# Fitting a nanobody to CoA pyrophosphatase

An arginine on a loop of a gammaproteobacterial CoA pyrophosphatase offers a nanobody both a positive charge and a long side chain to lean against. All structures and effects here are predictions, with no measurements behind them.

Target: MSIVRRISSLLSRDRIHQPNSTYTQAAVLIGIVRAPYGEQVIFNRRASSMNNHASEICLPGGVLECVDQNSHTNAALREAKEEIGLPKENVQVIGVLESCITSQYIEVTPIVAIVRRPAEWILQTHEVEEVVELPLSSFLEVRNYRHISKSYYGREINTVSITCNSCEIWGLTAKIMRQLQQLID

Starting nanobody: QVKLEESGGGLVQAGGSLRLSCAASERGFADFVSAWFRQAPGAEREFVAVINHDGSSTYYADSVKGRFTISRDNAKVTVYLQMNNLKREDTAVYFCAVSIWENLNPRPSQYDYWGQGTQVTVSS

Predicted starting complex, target first:
């Protein structure tokens, strides 16, 4: 069974739990590009000019807006279109992962989808420096994850980290990818 | 380099049979939806048949139903088109194609990898 079909068979099409109305709602896209030689996951490198998390690797996504009609899927797709020019017709949603709560009380719902890469990415350069594609298989291997301490803005934080192709992914993004790994483990 | 290579075309008399093969260069192609299209001179590319990853579902153009059978052997990473009771209007270049989507779609725009084609000529 292919890894994508295995993931699809284990995912809920709807959110696993009701969103908590006291938290700000957000959604991110785990976009999987399929190819005969393997699957890639689409990430953003945040623009170096951003106030927070500059140059870090993250998933496309953002806070729900009124236009999303309380749909986390709509939010993830709208944000991917805005940030990297990914058209909705290039996306086939296969399921939803359990949400994560950030220290800022943001509830983030990951949307998992198959993606057809467009001819070119069209970046919102104020927010996104580049699209980074990394092998899905690396994120599904538990031995690639580490618990580490990071010094971030003068504070020590304990977080999850994974390094893939010399790209370090940590914090919320790594936690979300770890949840996907745990689902299929 | 990722490749799809068709074979088995040729000249055949009306009423005859041919079997086309589409061999893939990467084992990962065994995981995808595969299809056959054809193009006659001066015509647009036309859907013929499509098969899902494990062969459990197929779909055919009306013009070939009952005469053509699509199948696959995933151990050989090969998709086949058995063409029986061939007619002059079946004369075309036949292309195999692969899609990253899971659904069986007859539109050429939904296919991501294409072979170079093999000629089938049906003489009267």
């Amino acid at each position: 069974m292919s890894i994508v079909r295995r993931i699809s068979s284990l995912l809920s099409r709807d959110r696993i739990h009701q969103p908590n109305s006291t938290y700000t709602q957000a959604a991110v896209l785990i976009g999987i590009v399929r190819a005969p030689y393997g699957e890639q996951v689409i990430f953003n490198r945040r623009a170096s000019s951003m106030n927070n998390h500059a140059s870090e690797i993250c998933l496309p996504g953002g806070v729900l807006e009124c236009v999303d009609q309380n749909s986390h899927t709509n939010a993830a797709l709208r944000e991917a279109k805005e940030e990297i020019g990914l058209p909705k017709e290039n996306v086939q949603v296969i399921g939803v992962l359990e949400s994560c709560i950030t220290s800022q009380y943001i509830e983030v719902t990951p949307i998992v989808a198959i993606v057809r890469r467009p001819a070119e990415w069209i970046l919102q350069t104020h927010e996104v420096e580049e699209v980074v594609e990394l092998p899905l298989s690396s994120f599904l291997e538990v031995r690639n994850y580490r618990h580490i301490s990071k010094s971030y803005y003068g504070r020590e934080i304990n977080t999850v980290s994974i390094t893939c192709n010399s790209c370090e992914i940590w914090g919320l993004t790594a936690k979300i990818m770890r949840q996907l790994q745990q689902l299929i483990d | 380099q990722v490749k799809l290579e068709e074979s088995g075309g040729g000249l055949v008399q009306a009423g005859g049979s041919l079997r086309l093969s589409c061999a893939a260069s990467e084992r990962g192609f065994a995981d995808f939806v595969s299809a056959w299209f054809r193009q006659a001179p001066g015509a647009e590319r036309e859907f013929v048949a499509v098969i899902n990853h494990d062969g459990s579902s197929t779909y055919y153009a009306d013009s070939v139903k009952g005469r053509f059978t699509i199948s696959r052997d995933n151990a050989k990473v090969t998709v086949y088109l058995q063409m029986n009771n061939l007619k002059r209007e079946d004369t075309a270049v036949y292309f195999c194609a692969v899609s990253i989507w899971e659904n069986l779609n007859p539109r050429p725009s939904q296919y991501d990898y294409w072979g170079q084609g093999t000629q089938v000529t049906v003489s009267s």

Numbering runs sequentially along each chain, not by an antibody scheme. That arginine, target R34, is flanked by R5, R116, a loop carrying P36, and a strand patch around Q92 and I114. Each candidate mutates the baseline, the best nanobody so far.

## The P36 loop and the strand patch

Problem: Does the F29A, D112Y candidate gain or lose predicted affinity?

Solution: It loses. In CDR1, A29 hardly reaches target P36, which F29 rested against. In CDR3, Y112 still touches target R116 but cannot keep aspartate's salt bridge. Either loss could be responsible.

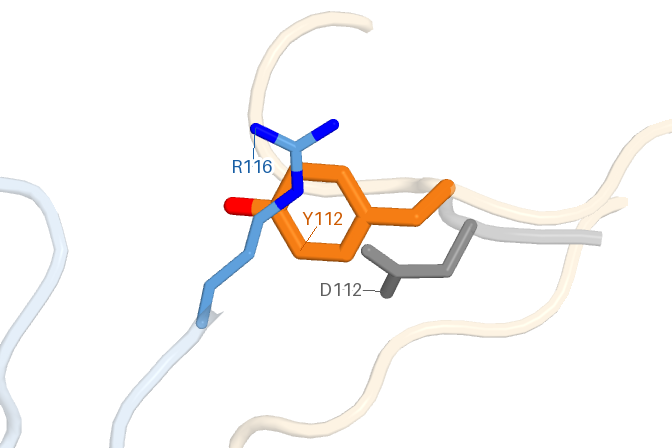
D112Y beside target R116, with the old side chain gray, the new one orange and target residues blue. Throughout, dashed lines are the polar contacts of just the one model drawn; the text follows the consensus of the predictions, so the two can differ.

Problem: Are F29I and W101F together deleterious to predicted binding?

Solution: No, they are advantageous. I29 keeps the contact with target P36, while CDR3's F101 covers the same target residues as tryptophan: N90, V91, Q92, I114 and R116. Binder I100 gains target I114, and binder S99 hydrogen-bonds to R116, so the smaller side chains may let the loops settle closer. This pair enters the baseline.

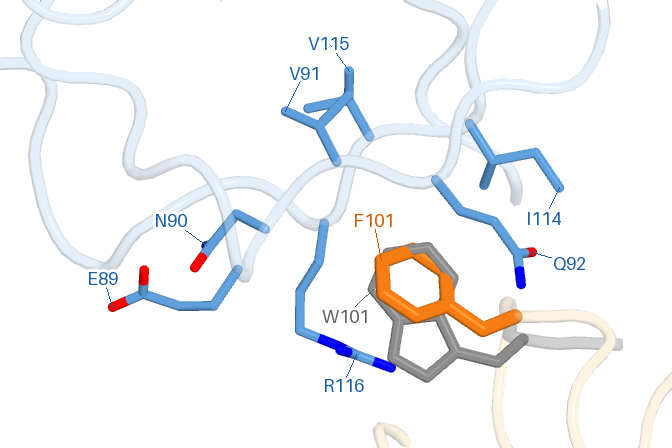
W101F against target N90, V91, Q92, I114 and R116.

Problem: Is the F32Y, R107K candidate predicted to be better, worse or tied?

Solution: Tied, so the baseline stays. CDR1's Y32 lies against target R34 but gives up A35 and P36. Position 107 in CDR3 makes no lasting contact with either side chain.

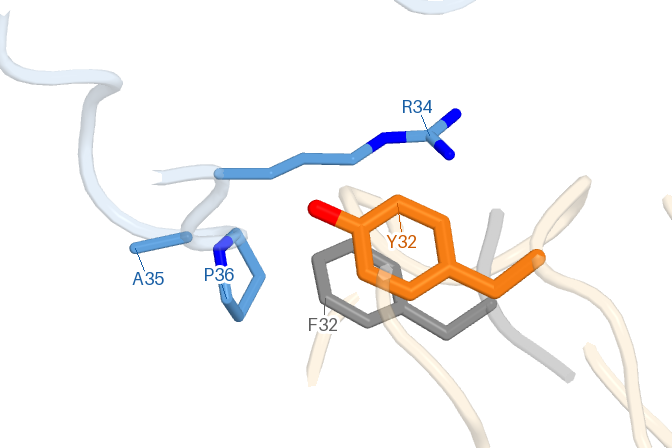
F32Y near target R34, A35 and P36.

Problem: What happens to predicted affinity with G28N and F101L?

Solution: It falls sharply, and no reliable pose emerges. Leucine may be a poor substitute for a flat ring across the strand patch. Alternatively, CDR1 may need the flexibility of G28, which only grazed target P36.

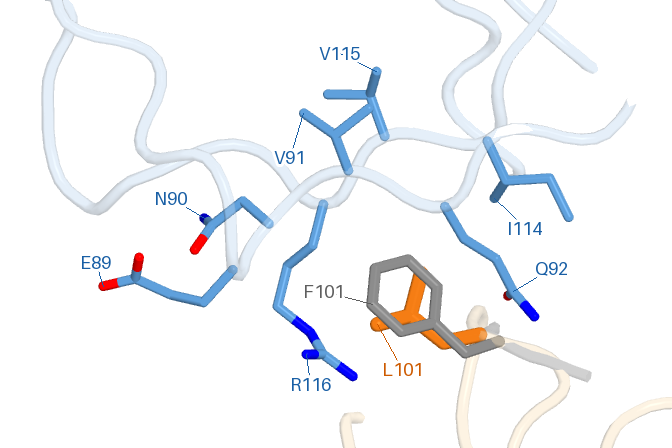
F101L at the target patch around V91, Q92 and I114.

Problem: Is the I29L, Y113H candidate a stronger predicted binder?

Solution: No, it is weaker. L29 still meets target P36, but H113 in CDR3 scarcely does, and binder F32 loses A35 and P36. Proline stacks well against aromatic rings, and the smaller, more polar histidine may cover it less effectively.

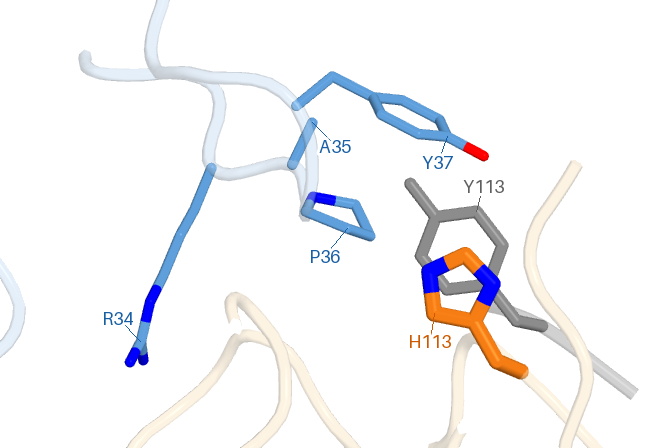
Y113H beside target R34, A35, P36 and Y37.

## Around R34

Problem: Do G28V and E102D raise or lower predicted affinity?

Solution: They lower it. CDR3's E102 formed salt bridges with target R5 and R34, whereas the shorter aspartate reaches only R5. V28 gains contact with target P36, but binder I29 loses it.

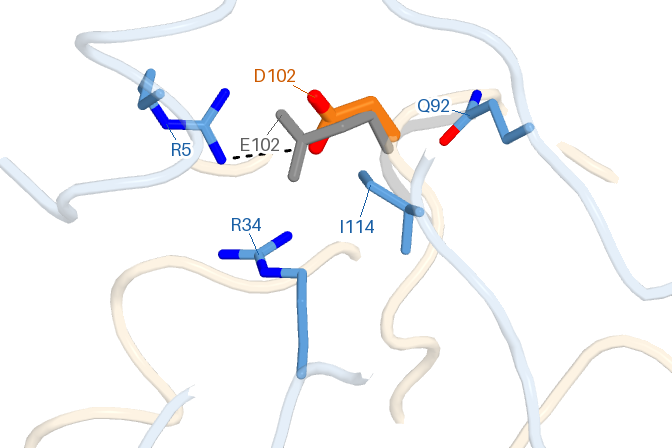
E102D among target R5, R34, Q92 and I114.

Problem: Is combining F32Y with I100Q predicted to harm binding?

Solution: Yes, severely. Q100 keeps isoleucine's contacts with target R34, I114 and R116, so those alone do not explain the drop. Since F32Y appeared in a tie earlier, suspicion falls on placing a polar amide against nonpolar I114 and the arginines' carbon chains.

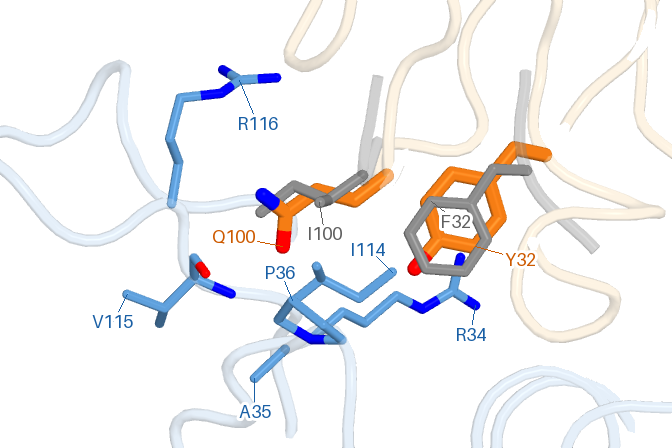
I100Q and F32Y near target R34, P36, I114 and R116.

Problem: Better, worse or tied: how is F32Y with P106T predicted to fare?

Solution: Better, and both mutations are carried forward. Y32 again contacts only target R34, while binder V2 and E26 make new contacts with target Y37. Position 106 has no steady contact before or after, so removing its proline may help indirectly by relaxing CDR3.

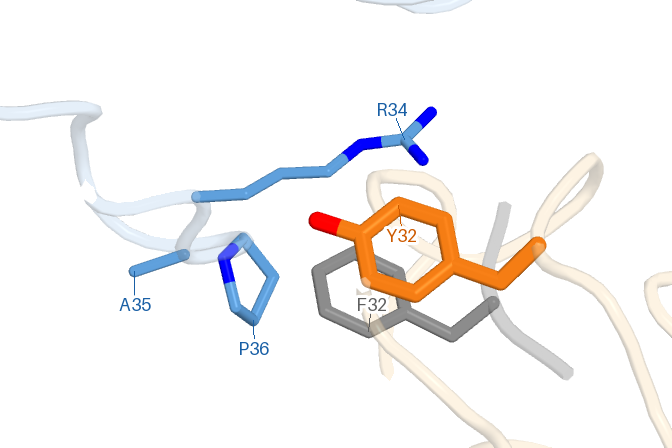
F32Y alongside target R34, A35 and P36.

## The charged and polar contacts

Problem: How does predicted affinity respond to D31R and Y113H?

Solution: It plunges, leaving no dependable pose. CDR1's D31 hydrogen-bonded to target S2, lay against R5 and paired with R34. An arginine here would likely be repelled. Y113 only brushed the target in this baseline, though its replacement may contribute.

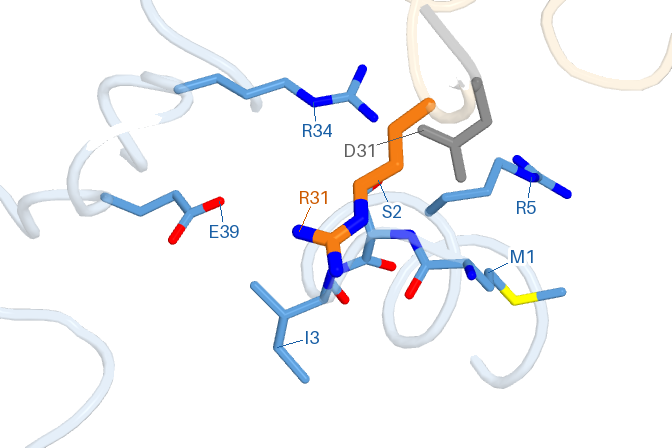
D31R, overlaid on the earlier design's pose, near target S2, R5 and R34.

Problem: Do N103R and D112K make a stronger predicted binder?

Solution: No, a far weaker one, with no trustworthy placement. CDR3's N103 hydrogen-bonded to target Q92, and D112 paired with target R116. Both mutations add positive charge facing an arginine-rich site, a plausible source of repulsion.

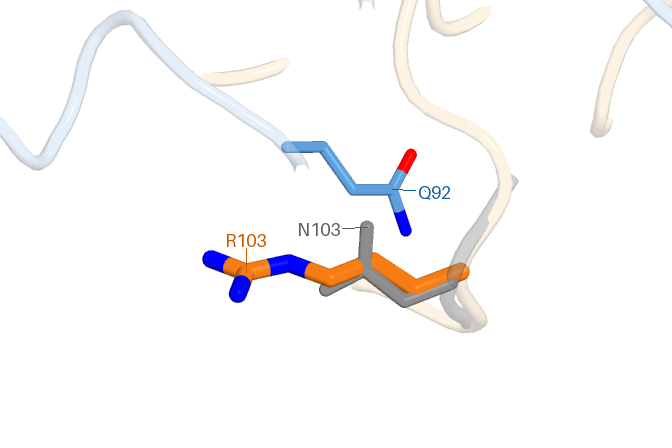
N103R, overlaid on the earlier design's pose, beside target Q92.

## The side chains lining R5 and R34

Problem: Does the Y32K, I100T candidate gain or lose predicted affinity?

Solution: It loses heavily, and its pose is uncertain. Lysine replaces a ring that lay against target R34 with a like charge. Threonine offers less nonpolar surface than isoleucine did to target R34, I114 and R116. Both could hurt.

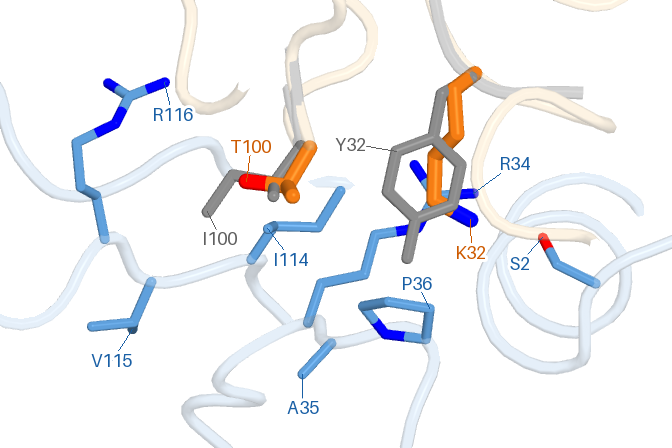
I100T and Y32K, overlaid on the earlier design's pose, near target R34, I114 and R116.

Problem: Are H53W and P108V deleterious to predicted binding?

Solution: No, they help, and the pair joins the baseline. CDR2's W53 gives up histidine's hydrogen bond to target R5 but still lies against it, and a broad indole ring is well suited to an arginine's charge. Position 108 in CDR3 makes no stable contact, although an indirect benefit remains possible.

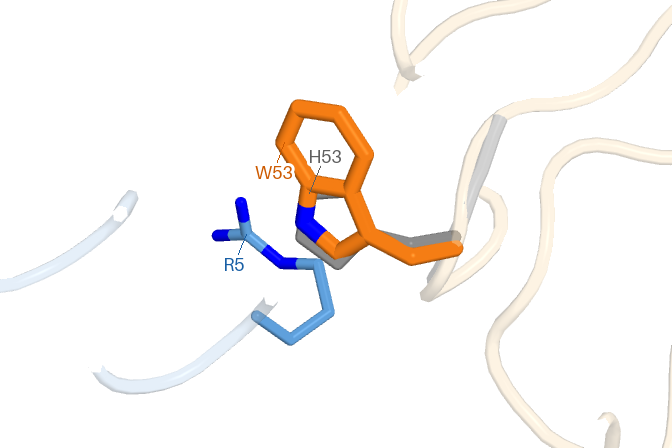
H53W beside target R5.

Problem: Do Y32V and Q110H come out better, worse or tied in the prediction?

Solution: Much worse. V32 hardly touches target R34, and binder D31 loses its salt bridge there. CDR3's H110 keeps the backbone hydrogen bond to target R116 but loses glutamine's side-chain bond. New contacts from binder I29 and A30 to R34 apparently cannot compensate.

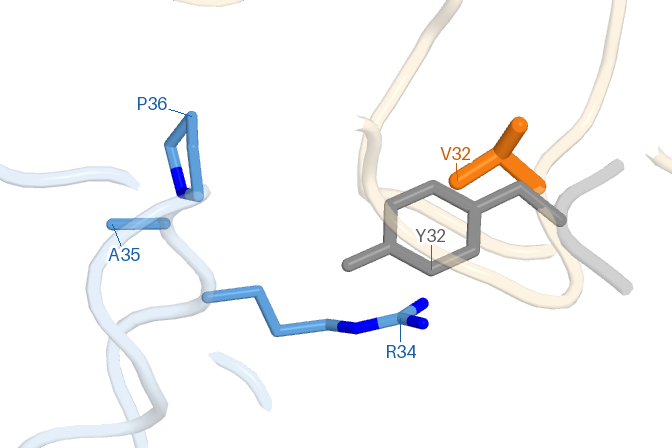
Y32V near target R34, A35 and P36.

Problem: What becomes of predicted affinity with I100W and E102Y?

Solution: It drops steeply, and no convincing pose is found. E102 paired with target R5 and hydrogen-bonded to S8, and tyrosine removes its charge. Tryptophan may also be too bulky for isoleucine's place among target R34, I114 and R116.

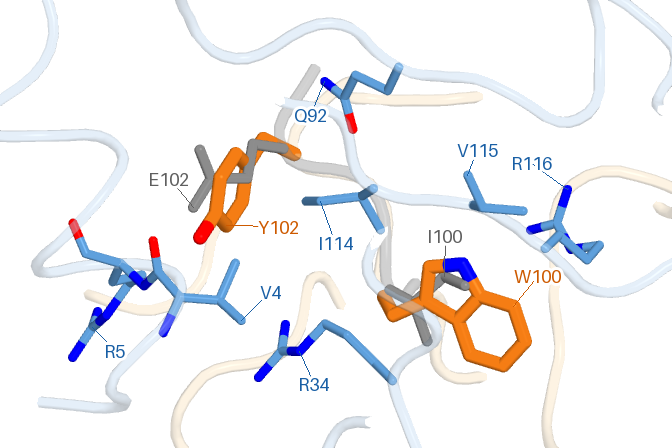
E102Y and I100W among target R5, R34, Q92, I114 and R116.

Problem: Is the Y32L, Y111F candidate expected to bind more strongly?

Solution: No, far more weakly. Like valine, L32 makes little contact with target R34, and binder E102 loses its hydrogen bond to target S8. CDR3's position 111 only skims target R116 either way, which suggests the missing ring at 32 matters more.

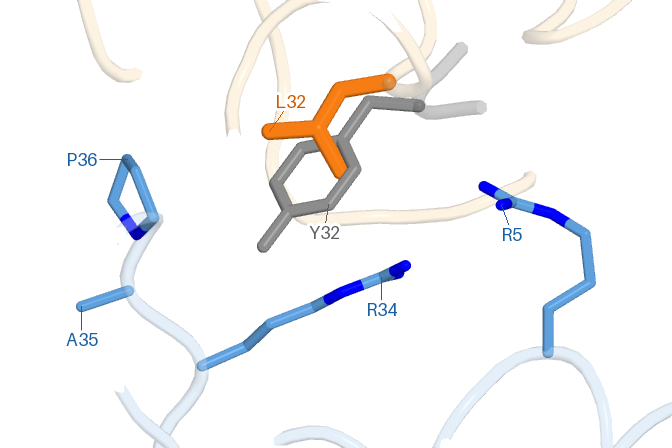
Y32L near target R5, R34, A35 and P36.

## The whole interface

The best design carries F29I, F32Y, H53W, W101F, P106T and P108V. It is predicted to bind far better than the starting nanobody, with a confidently modelled interface.

Final nanobody: QVKLEESGGGLVQAGGSLRLSCAASERGIADYVSAWFRQAPGAEREFVAVINWDGSSTYYADSVKGRFTISRDNAKVTVYLQMNNLKREDTAVYFCAVSIFENLNTRVSQYDYWGQGTQVTVSS

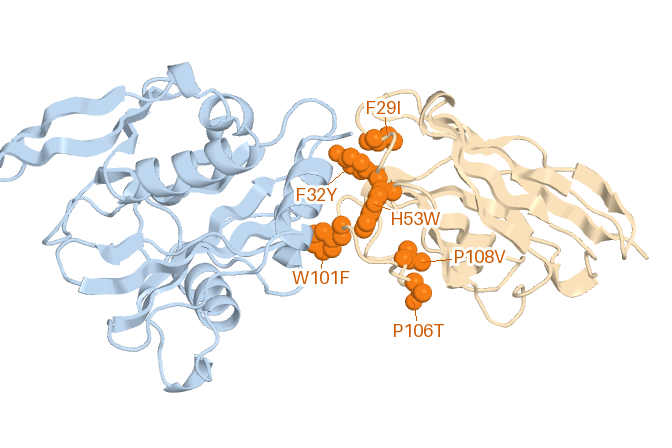
The final complex, with the target pale blue, the binder pale orange and side chains that differ from the start as orange spheres.

What does this target want? Mutations came in pairs, so individual preferences remain inferences, but the predictions favor meeting its arginines with acids and rings. Binder D31, E102 and D112 pair with target R34, R5 and R116 respectively, while an aromatic at 32 lies against R34 and W53 against R5.

They also favor a compact hydrophobe at binder 100, phenylalanine at 101 across the strand patch, and isoleucine at 29 against target P36. Binder N103 and Q110 add hydrogen bonds to target Q92 and R116, and glycine is the safest choice at 28.

The predictions argue against adding positive charge near the arginines, shortening E102, replacing the rings at 32 or 101 with aliphatic side chains, and making position 100 polar or bulky.